# Substitutions in a minibinder against BPUM_1317

The target is the UPF0180 protein BPUM_1317 from Bacillus pumilus.

Target sequence: MTRIGVEPSLSDVEELLKQKGYDVVRIQNEQQMDQCDCYVVTGLDSNVLGISDTTTKASVITASGMTADEICQEVEQRVQ

Starting binder sequence: SLLAEAKRLGKKAGVNLLVKERDKRAVSLILKYKKMRRAREKELKKQGKSKRERERQKERDIKEFKRKLEKMLKEFEEMIKEVKQ

Predicted complex (target, then binder):
Amino acid sequence: MTRIGVEPSLSDVEELLKQKGYDVVRIQNEQQMDQCDCYVVTGLDSNVLGISDTTTKASVITASGMTADEICQEVEQRVQ
Amino acid sequence: SLLAEAKRLGKKAGVNLLVKERDKRAVSLILKYKKMRRAREKELKKQGKSKRERERQKERDIKEFKRKLEKMLKEFEEMIKEVKQ
């Protein structure tokens, strides 16, 4: 089962991802991030991460300005 | 070391280990930064700092965070290159 780490403030994203069948964990510390296939955090522009999309697929989604539906669509794209 | 472990796993599995660890550390840095920012903003307001001074501190904090994040990402990029070839 695909495990998604979600920042605690994103309860609507957590619920929607659970409805779609994902194993969702709330991430507050490094121990809770083990075995996650994807991470959803807020409050930063995607430019801040600077992770290239040309060589490796990033598993961190920054949810700035995104709806819960948009975040879930992005998660689905990253974990396929 | 992490690099030595990645090399023992072979090219594909070693790169996968490094990418997963990189992303985990990036999230850790992001969460620590956000926690520090909330605490600092609260403290500056308690000290009576103006909105302008609080914005200047925020700009300094994001620059330092970006520096730390970029350094960590570059270290992983170099390790991944070494494991690939």

Every structure and binding outcome described here is a computational prediction, not a measurement.

## 1. I30Y

Modeling suggests that, with I30Y, the binder gains affinity over the starting design. Ile30, on the binder's second helix, offers only nonpolar contact to target Val41, Leu44 and Leu49. Tyrosine keeps those neighbors and adds hydrogen bonds to target Glu7, Thr42 and the Gly43 backbone. Engaging these polar groups probably explains the gain, and this mutant becomes the baseline.

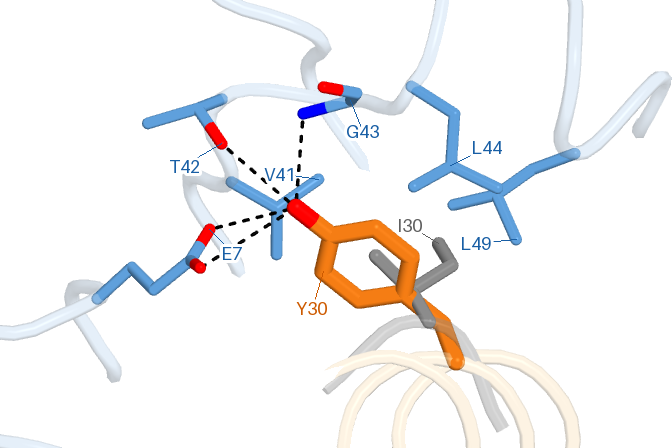
I30Y near target Glu7, Thr42 and Gly43, with the old side chain gray, the new one orange and target residues blue. Here and below, any dashes link polar atoms that lie close in one sampled model; some don't hold up in repeat predictions, and the text doesn't count them.

## 2. Y30L

In this binder, Y30L reduces predicted binding. Leucine still rests against target Val41 and Leu44, but its side chain cannot form hydrogen bonds, so those to Glu7, Thr42 and Gly43 disappear. Hydrophobic contact alone seems to serve this site less well, and the baseline keeps Tyr30.

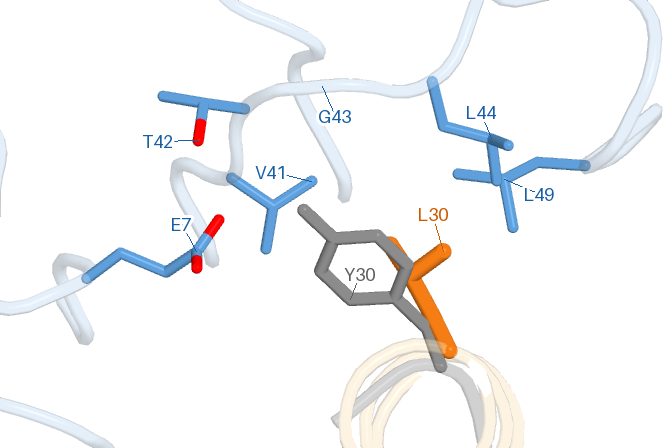
Y30L beside target Val41, Thr42 and Leu44.

## 3. V19N+K24M

For the V19N+K24M mutant, the computed strength of binding shrinks. On the second helix, Asn19 gives up valine's contact with target Thr56, while Met24 keeps target Met33 and adds Gln35 and Tyr39. Nearby, binder Asp23 loses its hydrogen bonds to target Ser59. Either substitution could be responsible, and neither is kept.

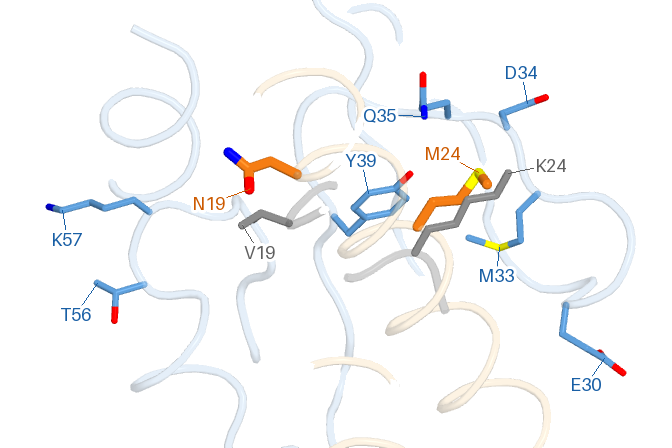
V19N+K24M with target Met33, Gln35, Tyr39 and Thr56.

## 4. R22Q

With R22Q, the binder is predicted to retain its affinity. Neutral glutamine ends the salt bridge from binder Arg22 to target Asp53 and finds no lasting partner. That bridge may contribute little, or small changes elsewhere may offset its loss. The baseline is unchanged.

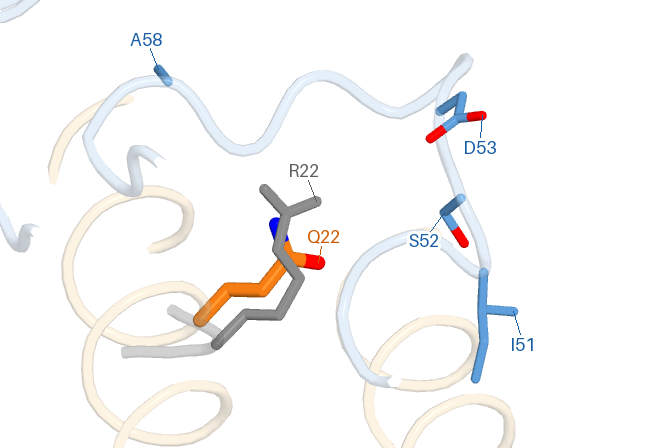
R22Q near target Ser52 and Asp53.

## 5. S28K+L73M

The pair S28K+L73M does not appreciably alter modeled binding. Lys28 stays against target Glu30 and Met33 but lacks serine's hydrogen bond to Glu30. On the binder's third helix, Met73 leaves target Ile51, which leucine contacted, and only grazes Lys57. The substitutions could both be neutral or could cancel out, and the pair is not adopted.

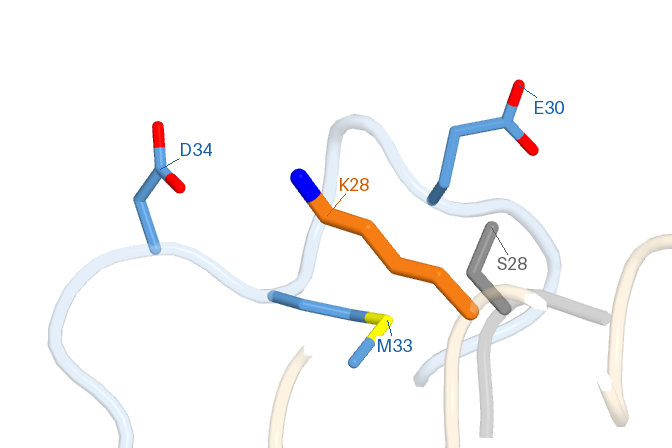
S28K beside target Glu30, Met33 and Asp34.

## 6. K34Y

For the K34Y mutant, predicted binding strength falls sharply. Binder Lys34, on the second helix, forms a salt bridge with target Glu7, hydrogen bonds to Thr42 and lies against Leu44. Tyrosine merely brushes Glu7 and Thr42. A rigid, neutral ring appears to be a poor replacement for a flexible cation beside this carboxylate, so Lys34 stays.

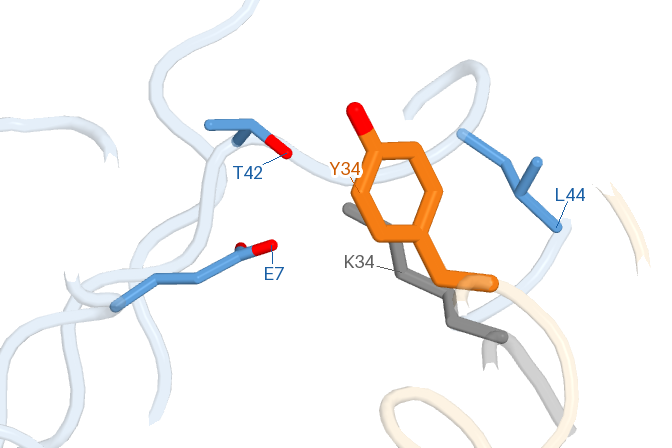
K34Y with target Glu7, Thr42 and Leu44.

## 7. V27W+Y30V

Modeling suggests that, with V27W+Y30V, the binder loses much of its affinity. In the baseline, binder Val27 nestles among target Met33, Tyr39 and Val60. Tryptophan may overfill that space, while Val30 cannot supply tyrosine's hydrogen bonds. However, the mutant cannot be placed reliably on the target, so its contacts are unknown. Both substitutions are dropped.

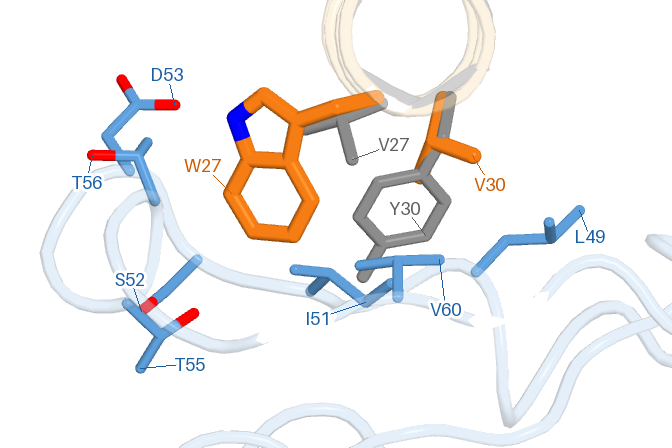
V27W+Y30V, with the old binder laid onto the new pose, near target Leu49, Ile51 and Val60.

## 8. D23A

In this binder, D23A is expected to reduce binding. Asp23, on the second helix, hydrogen bonds to the side chain and backbone of target Ser59 and contacts Val60. Alanine only meets target Tyr39, and binder Tyr30 also loses its hold on target Glu7. The aspartate may help position the whole helix, and it remains in the baseline.

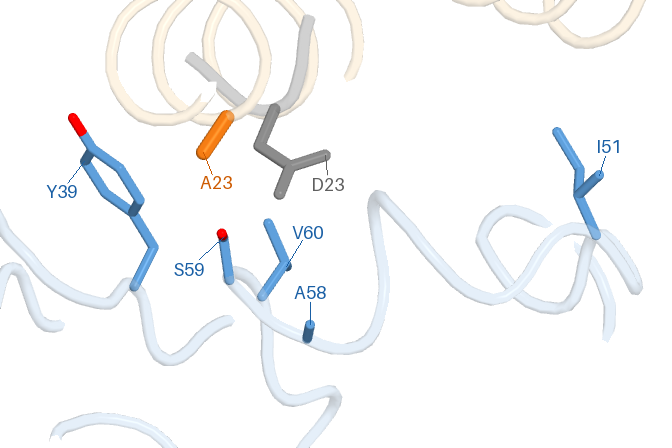
D23A near target Tyr39, Ser59 and Val60.

## 9. K84L

For the K84L mutant, the computed strength of binding persists. Lys84, at the end of the binder's third helix, only skims target Thr55, and leucine makes no consistent contact. A position this peripheral probably has little to offer, and the baseline stands.

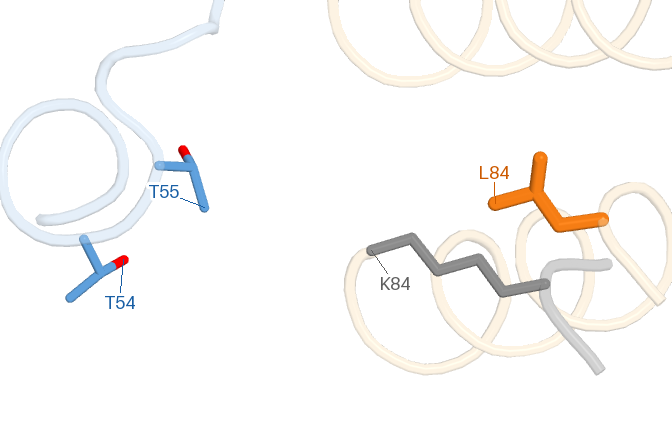
K84L with target Thr54 and Thr55.

## 10. L31I+E43A

With L31I+E43A, the binder loses predicted affinity. Binder Leu31 fits against target Glu7, Ile27, Gln28 and Asn29, whereas isoleucine hardly reaches this patch, and the binder shifts. Binder position 43 has no stable target contact before or after. That makes L31I the likelier cause, although the pair cannot establish it. Neither is kept.

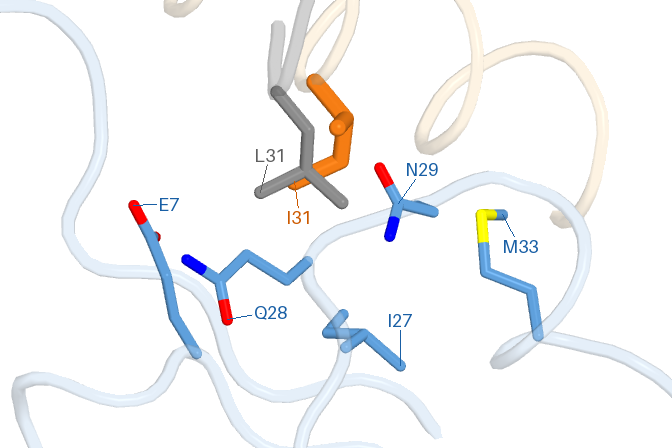
L31I beside target Ile27, Gln28 and Asn29.

## 11. L31V

On its own, L31V greatly reduces modeled binding. Of leucine's target partners, the shorter valine keeps only Asn29, and neighboring binder Tyr30 loses its hydrogen bond to target Gly43. Valine and isoleucine both branch close to the backbone, so this site seems to need bulk farther out. Leu31 stays.

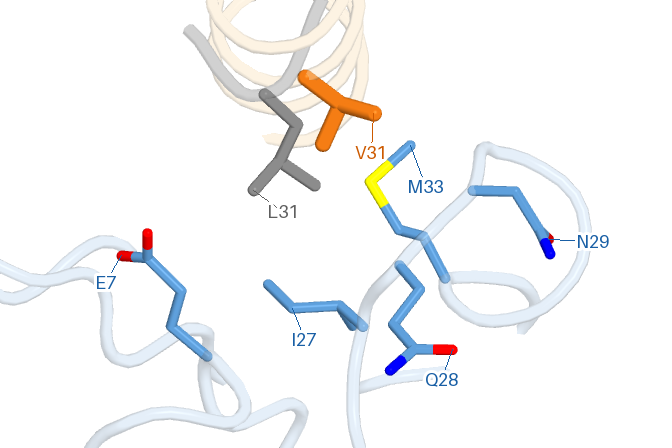
L31V with target Glu7, Ile27 and Asn29.

## 12. V19E+Y30L

For the V19E+Y30L mutant, expected binding strength shrinks. Glu19 trades contact with target Thr56 for a salt bridge to Lys57, while Leu30 retains only target Val41, and the binder moves. Y30L was already unfavorable alone, and the new charge pair apparently does not make up for it. The baseline holds.

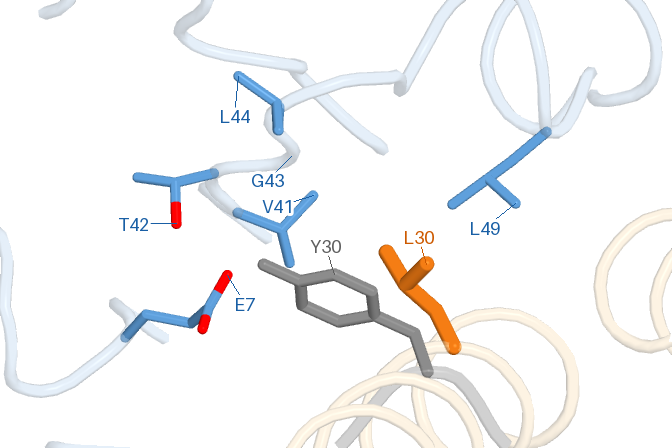
Y30L near target Glu7, Val41 and Thr42.

## 13. V15S+K34Y

Modeling suggests a large loss of affinity with V15S+K34Y. Ser15 gives up valine's faint contact with target Thr56. Tyr34 again forfeits the salt bridge, only grazing target Glu7 and Asp45 as the binder changes position. Given its effect alone, K34Y probably accounts for most of the loss. Neither substitution goes forward.

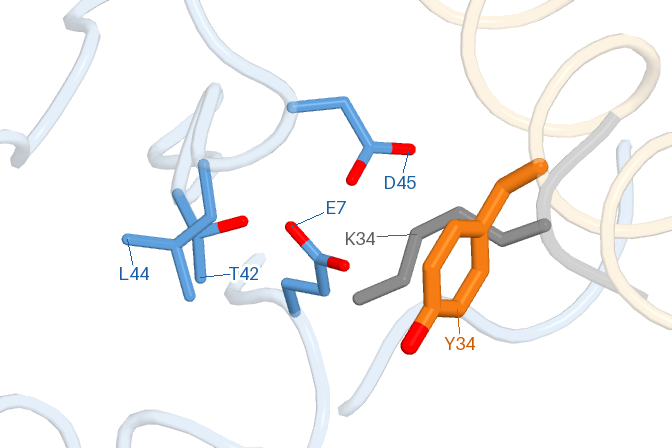
K34Y beside target Glu7, Leu44 and Asp45.

## 14. S28K

In this binder, S28K slightly boosts predicted binding. Lysine loses serine's hydrogen bond to target Glu30 but stays against Glu30 and Met33, while binder Leu31 and Lys32 also settle against Glu30. Positive charge near this acidic residue may help, though Lys28 shows no salt bridge. The mutant becomes the baseline, now I30Y+S28K, and hints that L73M masked a small gain earlier.

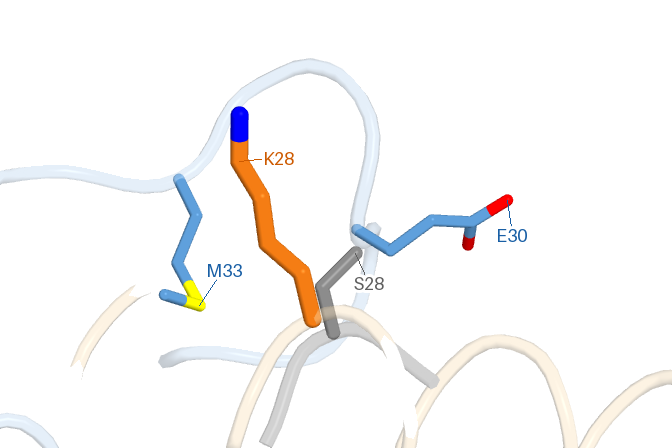
S28K with target Glu30 and Met33.

## 15. K24F+L73W

For the K24F+L73W mutant, computed binding strength grows. Phe24 keeps lysine's contacts with target Met33 and Gln35 and adds Asp34 and Tyr39. Trp73 lies against target Ile51 and Ala58, where leucine had only brushed Ile51. Binder Glu77 also gains hydrogen bonds to target Thr54 and the Thr55 backbone. Broad aromatic rings plausibly cover these partly hydrophobic patches better, but neither substitution can be credited alone. Both join the baseline.

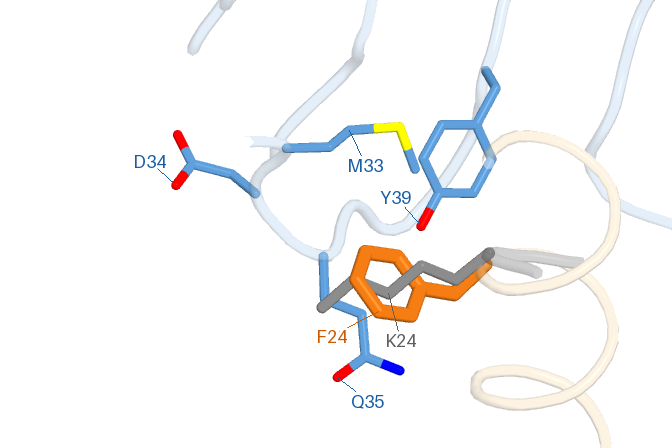
K24F among target Met33, Asp34, Gln35 and Tyr39.

## 16. D23R

With D23R, the binder is predicted to lose much of its affinity. Binder Asp23 now sits against target Ala58 and Val60 and hydrogen bonds to the Ser59 backbone. Long, positively charged arginine probably cannot reproduce that fit, although the modeled complex is too uncertain to show its contacts. Asp23 stays.

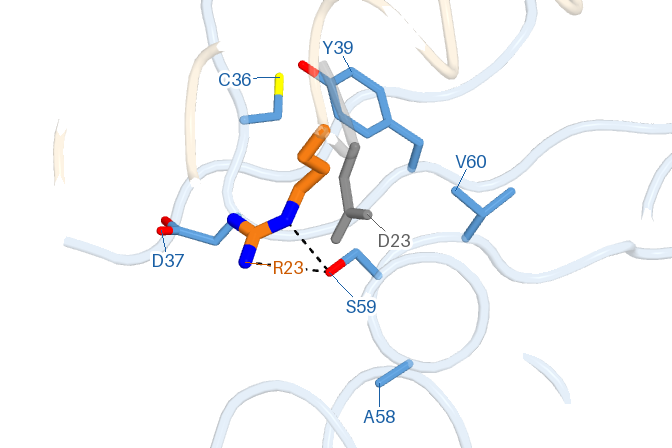
D23R near target Ala58, Ser59 and Val60.

## 17. D23N

In this binder, D23N sharply reduces computed binding. Asparagine hydrogen bonds to target Ser59, but loses the bond to its backbone and the contacts with Ala58 and Val60. Since asparagine nearly matches aspartate in size, the carboxylate itself seems important, perhaps as a strong hydrogen bond acceptor. That also fits the alanine and arginine results. The baseline is unchanged.

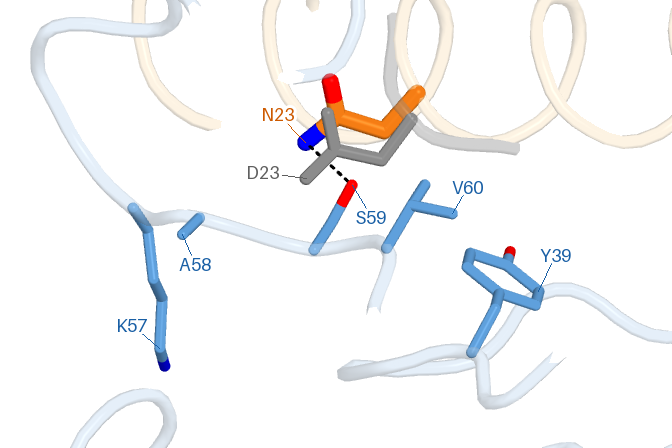
D23N beside target Ala58, Ser59 and Val60.

## 18. L31H+K32N

For the L31H+K32N mutant, predicted binding strength drops steeply. Histidine puts a polar ring where binder Leu31 met target Glu7, Ile27 and Glu30, and Asn32 removes a positive charge beside target Glu30. No dependable arrangement of the complex emerges, so contacts cannot show which change matters more. Both are discarded.

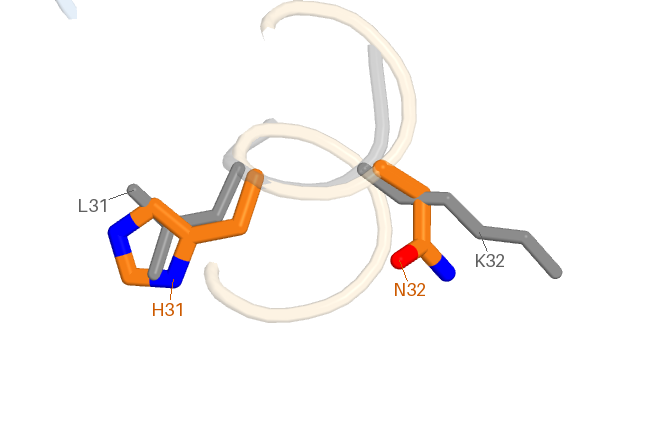
L31H+K32N, with the old binder laid onto the new pose and no target residue close enough to draw.

## 19. Y30N

Modeling suggests that, with Y30N, the binder retains its affinity. Asparagine gives up tyrosine's broad network but hydrogen bonds to the backbone of target Thr42 and touches Leu44. Binder Lys34 also gains a bond to that backbone. Together with the leucine result on an earlier baseline, this suggests that hydrogen bonding to this loop matters more than ring size. The baseline keeps Tyr30.

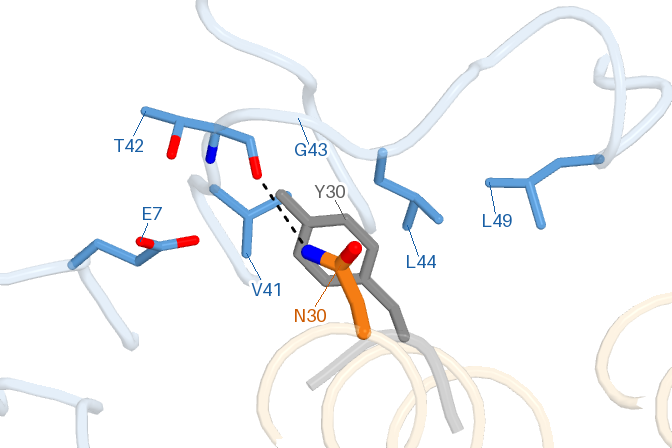
Y30N with target Glu7, Thr42 and Leu44.

## What this target wants from a binder

The best design is I30Y+S28K+K24F+L73W, which is predicted to bind far better than the starting design, with a confidently modeled interface.

Final binder sequence: SLLAEAKRLGKKAGVNLLVKERDFRAVKLYLKYKKMRRAREKELKKQGKSKRERERQKERDIKEFKRKLEKMWKEFEEMIKEVKQ

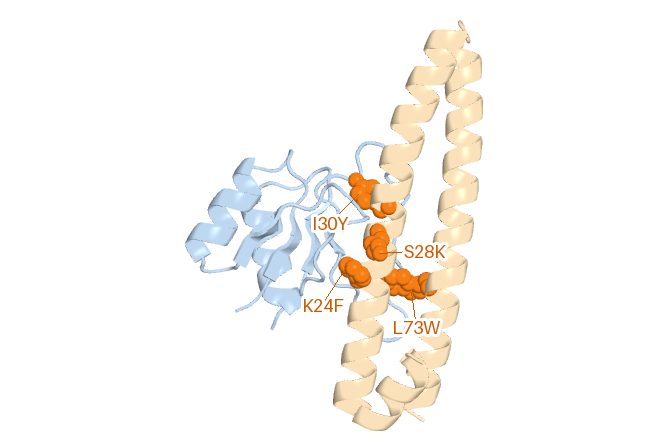
The final complex, with the target pale blue, the binder pale orange and side chains that differ from the start as orange spheres.

The predictions favor an interface carried by the binder's second helix, with charged anchors flanking a largely hydrophobic middle. Position 23 needs aspartate against the target's Ser59 backbone, and position 34 favors lysine beside target Glu7. Between them, leucine suits position 31 near target Ile27, and compact Val27 fits among target Met33, Tyr39 and Val60, though it was never varied alone. Position 30 prefers a side chain that can hydrogen bond to the target's Thr42 loop, either tyrosine or asparagine.

Around this core, the models favor the aromatic pair Phe24 and Trp73, which contact target Tyr39 and Ile51 respectively, and slightly prefer Lys28 near target Glu30. They argue against replacing binder Asp23 even with its amide, trading Lys34 for tyrosine, shortening Leu31, or placing a purely aliphatic side chain at position 30.